Engineer: The target is the Antitoxin SocA-like Panacea domain-containing protein from Alphaproteobacteria.

Target sequence: MHLPSKKSLNFSYPVERGLQRFRELIIYISDKSKDDPDFGSVKLNKILYFADFIAYERFGVPLTGMVYQKLTNGPAPRALLPVRAELIEEGAIRLESVPTFSFVQLRTVALRKAITDLFFADEISLVDEIIADLSGHNATDVSLRSHDLRWKAVQLNDPIPYDFIYLDTNQLTDDDIRRSKELAGEFGWR

Starting binder: MELLRRLEANIIRFRMRKGMPREEAKRSFEEFASRVDRLGNLSEEELLRRIRSFFKSVSEEMARRR

Analyst: All structures and effects on binding here are computed rather than measured.

Engineer: The first step changes the binder by R6→K/F14→Y/E44→M. What happens?

Analyst: Initially, R6 rests on target T169, F14 lies against target D163 and Y166, and E44 forms a salt bridge with target K152. The combination is strongly disfavored by the calculation. No reliable binding arrangement emerges, and the blame cannot be divided. The starting binder remains the template, the design we build on.

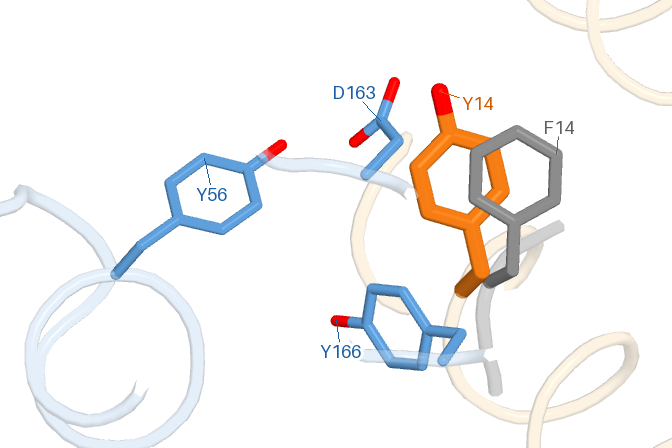
Binder F14→Y, old side chain in gray and new in orange, with target Y56, D163 and Y166 in blue. The close-ups each come from a single predicted structure, whose polar contacts are dashed; the text goes by what most predictions agree on, which may be fewer bonds.

Engineer: What about R6→F/R13→K/E60→D?

Analyst: On the target, R6 touches T169, R13 pairs with E57 and leans on Y166, and E60 meets K7. This step is predicted to destabilize the complex greatly. The binder's placement becomes uncertain, leaving no contacts to interpret.

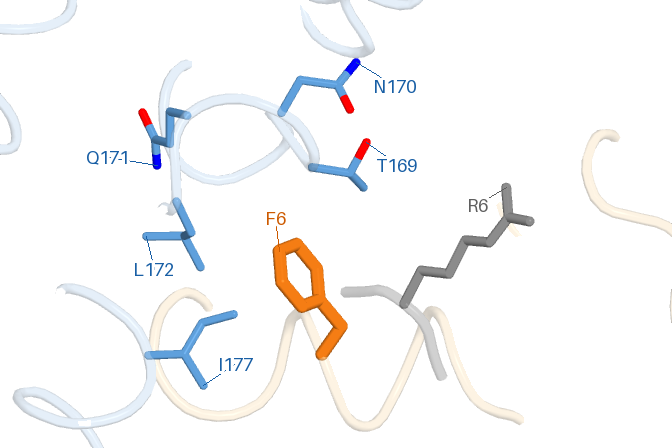
Binder R6→F with target T169, N170 and Q171.

Engineer: And R52→I alone?

Analyst: R52 lies against target A153 and F164 and hydrogen-bonds to the A153 backbone. The calculation strongly disfavors the change. Isoleucine touches both residues but cannot make that bond. The binder shifts and its F55 loses target D163 and F164, which probably adds to the cost.

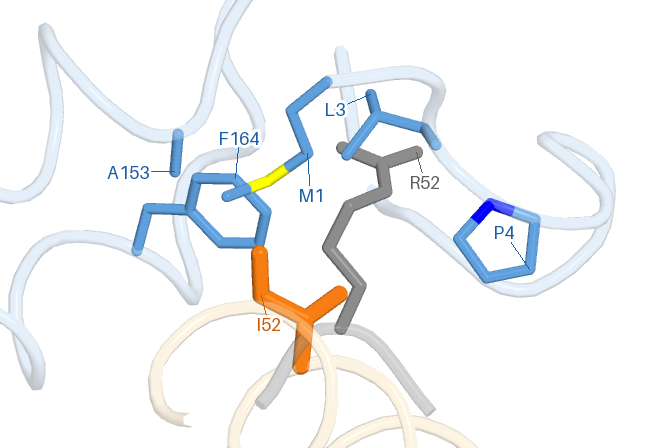
Binder R52→I with target A153 and F164.

Engineer: How does N10→M/R17→F/S59→W fare?

Analyst: N10 hydrogen-bonds to the target backbone at Y166, and R17 at Y56 and G60, while S59 grazes target S8 and D163. A large destabilization is predicted, with no dependable docking. Losing those backbone bonds is a plausible cause, though no change is isolated.

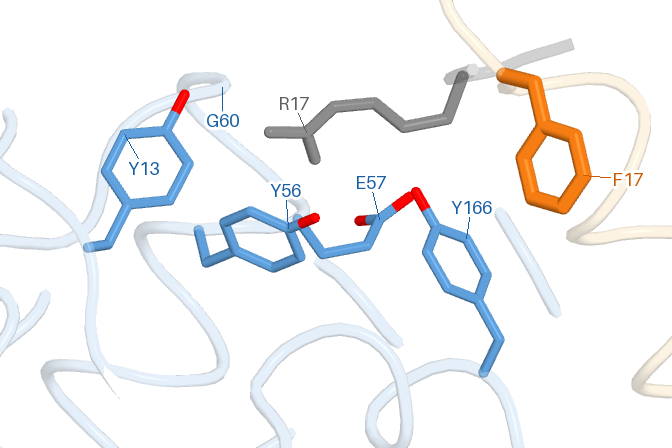
Binder R17→F with target Y56, G60 and Y166.

Engineer: What about R17→H/R52→I/S59→N?

Analyst: The arginines bond to the target backbone, R17 at Y56 and G60 and R52 at A153, and S59 scarcely reaches target S8 and D163. Together the changes are predicted to stabilize the complex, and all three enter the template. H17 hydrogen-bonds to target Y166 and the G60 backbone, I52 rests on target F164, and N59 bonds to target D163 and the S8 backbone. The binder shifts, its K18 gaining a bond to target Y56. Since R52→I alone is disfavored, its effect seems to depend on the accompanying changes.

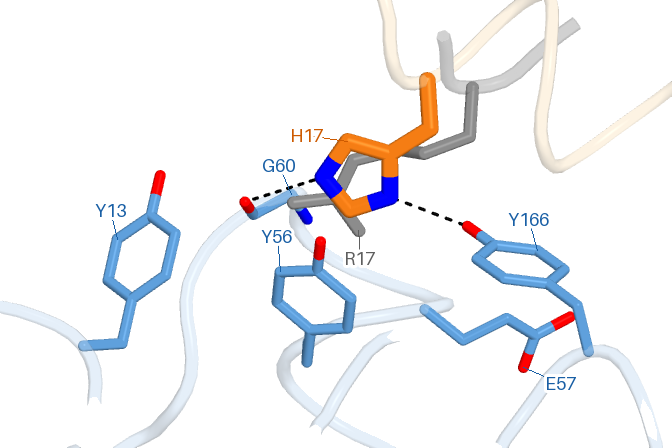
Binder R17→H with target Y56, G60 and Y166.

Engineer: From that template, what does R6→Q/H17→F/K56→E do?

Analyst: R6 now lacks a steady partner, H17 bonds to target G60 and Y166, and K56 lies along target S8 and L9. This step is heavily disfavored. Phenylalanine keeps histidine's packing but not its hydrogen bonds, and the shifted binder loses the bond from its N10 to target Y166. Those losses may contribute.

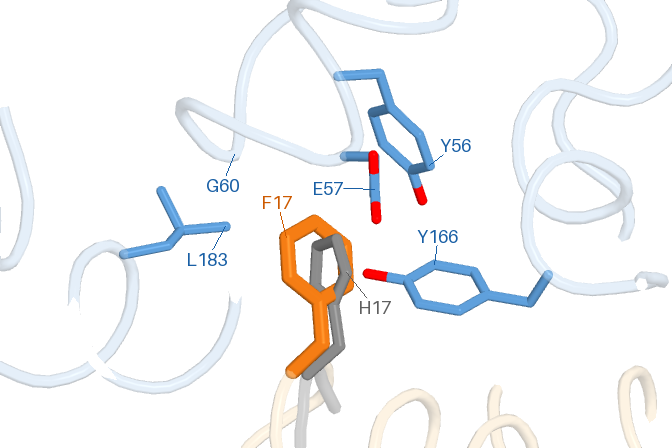
Binder H17→F with target Y56, G60 and Y166.

Engineer: And M16→E?

Analyst: M16 makes no lasting contact with the target. The change is predicted to destabilize the complex. Glutamate brushes target W189 and the binder moves, but so faint a contact explains little.

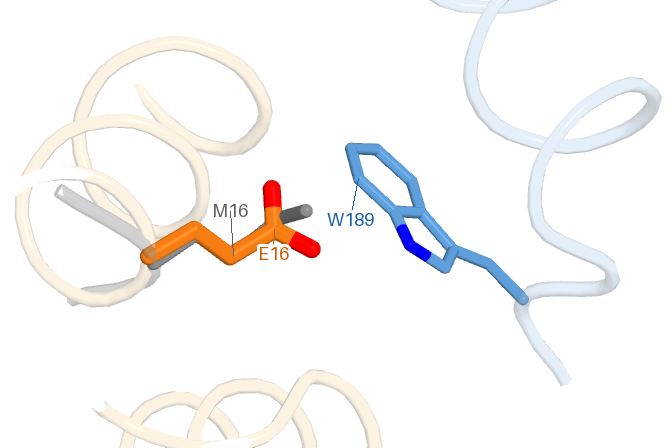
Binder M16→E with target W189.

Engineer: What does R6→Q do by itself?

Analyst: R6 has no consistent target contact in the template. The calculation disfavors glutamine, which only skims target T169. The contacts offer no clear reason.

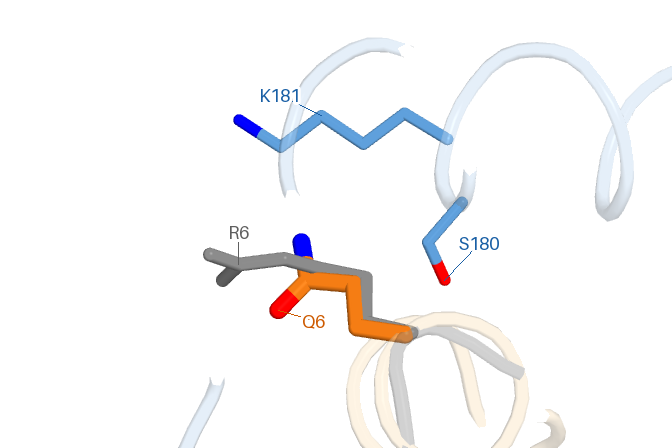
Binder R6→Q with target S180 and K181.

Engineer: How about H17→W?

Analyst: H17 sits among target Y56, G60 and Y166, bonding to the latter two. Tryptophan is predicted to destabilize the complex severely, and no convincing arrangement is found. Its larger ring probably cannot reproduce histidine's fit and bonding geometry.

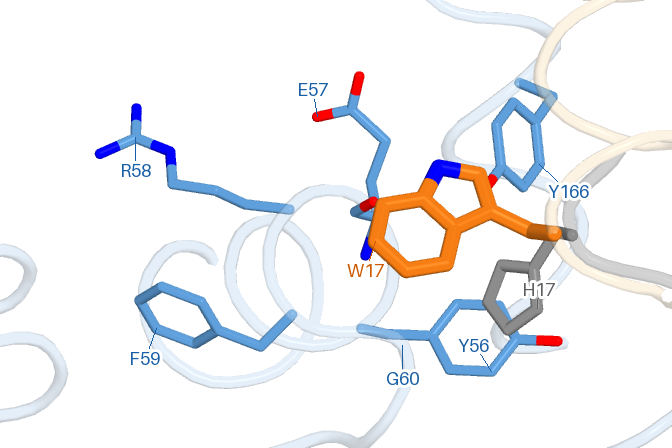
Binder H17→W with target Y56, G60 and Y166.

Engineer: And F14→Y on its own?

Analyst: F14 presses against target D163 and Y166. The change is strongly disfavored. Tyrosine keeps both contacts, but binder H17 loses its bond to target G60, and binder F55 leaves target F164. The added hydroxyl seems to disturb the surrounding fit.

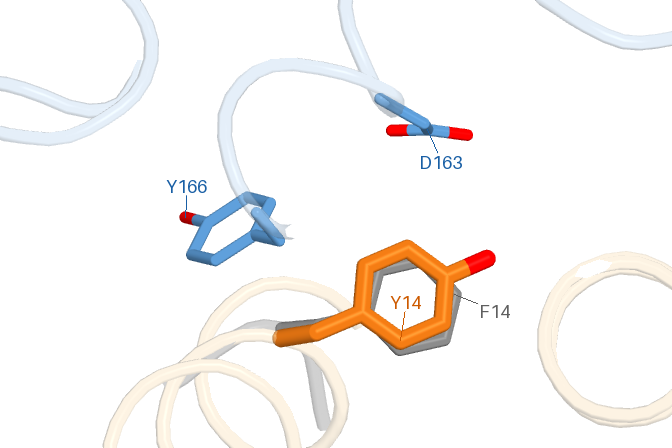
Binder F14→Y with target D163 and Y166.

Engineer: What comes of R50→E?

Analyst: R50, on the binder's third helix, has no steady target partner. Glutamate is favored by the calculation and joins the template. It has no steady partner either, so contacts don't explain the gain. Longer-range electrostatics or an effect within the binder is possible.

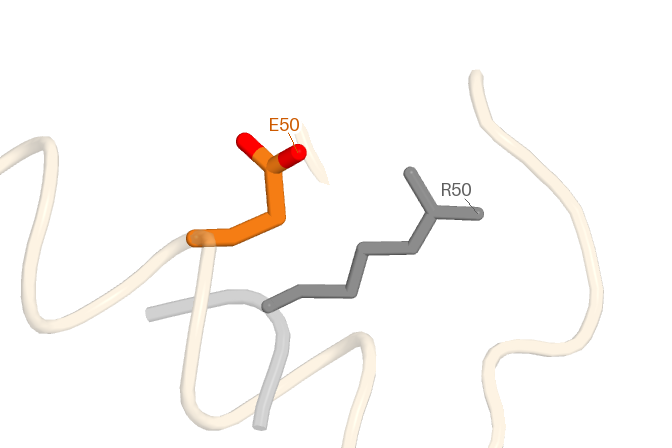
Binder R50→E, with no target residue close enough to draw.

Engineer: What about K56→Y?

Analyst: K56 runs along target loop residues S5, S8 and L9. Tyrosine is predicted to destabilize the complex. It keeps target L9 and reaches P4 but gives up both serines, suggesting that flexible lysine follows this loop better.

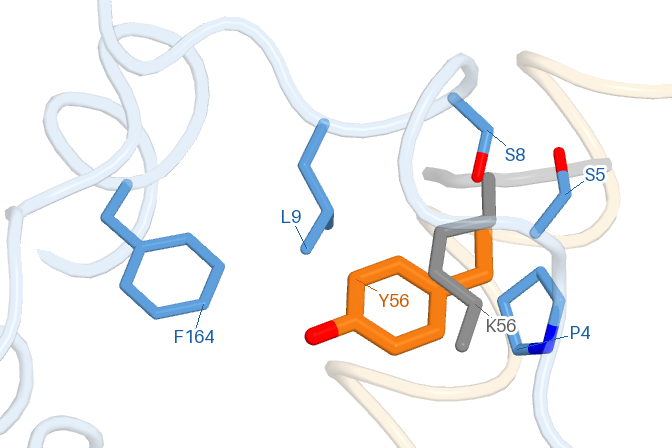
Binder K56→Y with target P4, S5, S8 and L9.

Engineer: And M16→D?

Analyst: M16 still has no regular target contact. The calculation strongly disfavors aspartate, even though it forms a salt bridge with target R179. The binder shifts, and that movement or aspartate's poor suitability for helices may outweigh the new pairing.

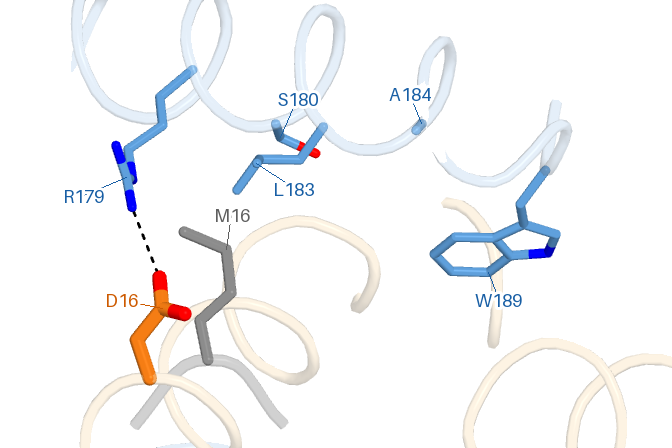
Binder M16→D with target R179, A184 and W189.

Engineer: How does N10→Y/R13→S/H17→L turn out?

Analyst: All three original residues touch target Y166. N10 also bonds to the backbone of target D168, R13 pairs with target E57, and H17 bonds to target G60 and Y166. The predicted destabilization is large, and the binder has no trustworthy placement. Removing so much polar anchoring from the first helix is a likely cause.

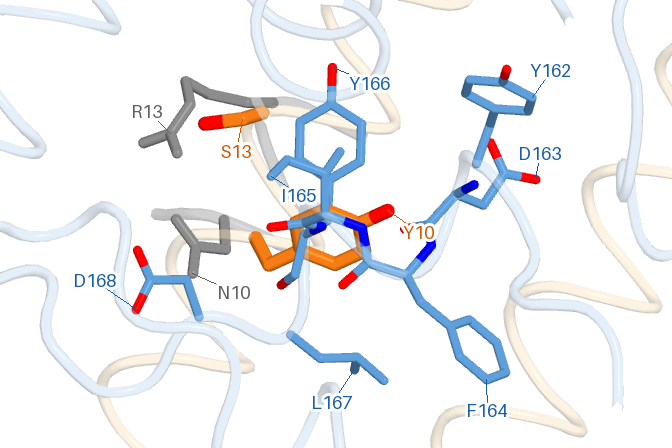
Binder N10→Y/R13→S with target Y166, L167 and D168.

Engineer: What does M16→F do?

Analyst: It replaces the same unpartnered methionine, and it is strongly disfavored. Phenylalanine settles against target A184. Glutamate, aspartate and phenylalanine all reach toward the target's C-terminal region and all fare worse, so contact there may compete with the main interface.

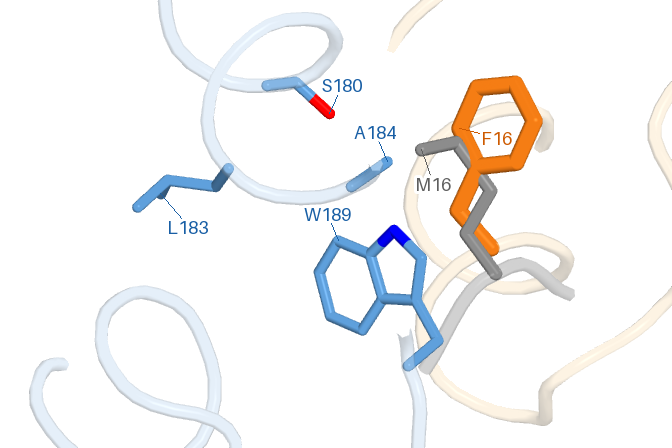
Binder M16→F with target L183, A184 and W189.

Engineer: And F14→V?

Analyst: F14 lays its ring against target D163 and Y166. Valine is predicted to destabilize the complex greatly, leaving the docking unresolved. With tyrosine also disfavored, the site appears to need phenylalanine's particular size and nonpolar ring.

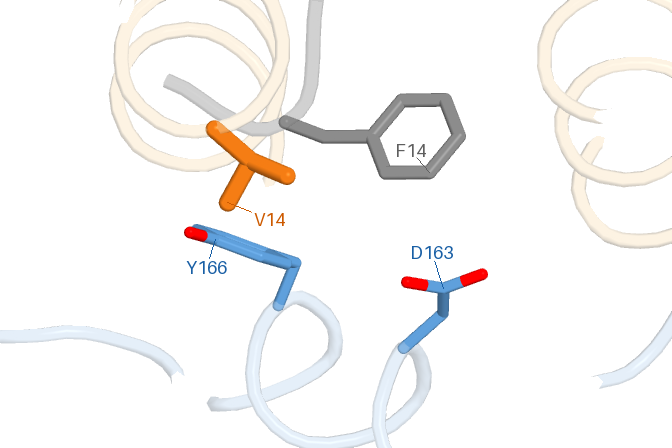
Binder F14→V with target D163 and Y166.

Engineer: What about E45→Y/R49→Y/N59→S?

Analyst: E45 and R49 have no stable target contacts, while N59 bonds to target S8 and D163. The calculation disfavors this step by a wide margin. Y45 meets target M1, and Y49 covers target H2, L3 and P4, but S59 hardly reaches asparagine's partners. Packing on the target's N-terminus may not repay the lost bonds, though the individual effects cannot be separated.

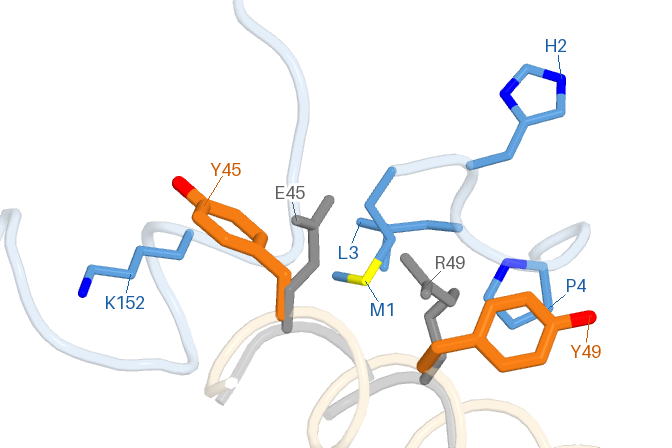
Binder E45→Y/R49→Y with target M1, H2, L3 and P4.

Engineer: Which design is best overall?

Analyst: The template carrying R17→H/R50→E/I52 from R52→I/S59→N, which the calculation strongly favors over the start and models with a confident interface.

Final binder: MELLRRLEANIIRFRMHKGMPREEAKRSFEEFASRVDRLGNLSEEELLREIISFFKSVNEEMARRR

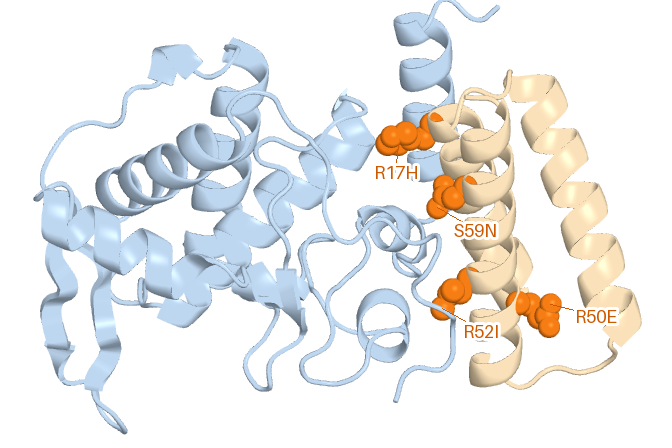
The whole final complex, with the target in pale blue, the binder in pale orange and side chains that differ from the start as orange spheres.

Engineer: What does this target want from a binder?

Analyst: The predictions favor a close fit around target Y166 and D163, secured by polar bonds. On the binder's first helix, that means phenylalanine at 14 and a hydrogen-bonding side chain at 17, histidine in the best design. Beside them, N10 bonds to the target backbone, and the positive R13 and K18 pair with target E57 and D163.

On the third helix, nonpolar L48, I52 and F55 cover a target patch including L149, A153, F164 and L167, while E44 pairs with target K152. Lysine is preferred to tyrosine at 56, and N59 links target S8 and D163. Isoleucine at 52 is favored only in company with H17 and N59. Some roles, including those of K18, L48 and F55, rest on modelled contacts alone.

Away from the steady contacts, the predictions favor glutamate at 50 and keeping R6 and M16. They argue against resizing 14, putting a bulkier ring at 17, or giving up central hydrogen bonds while adding contacts at the edges.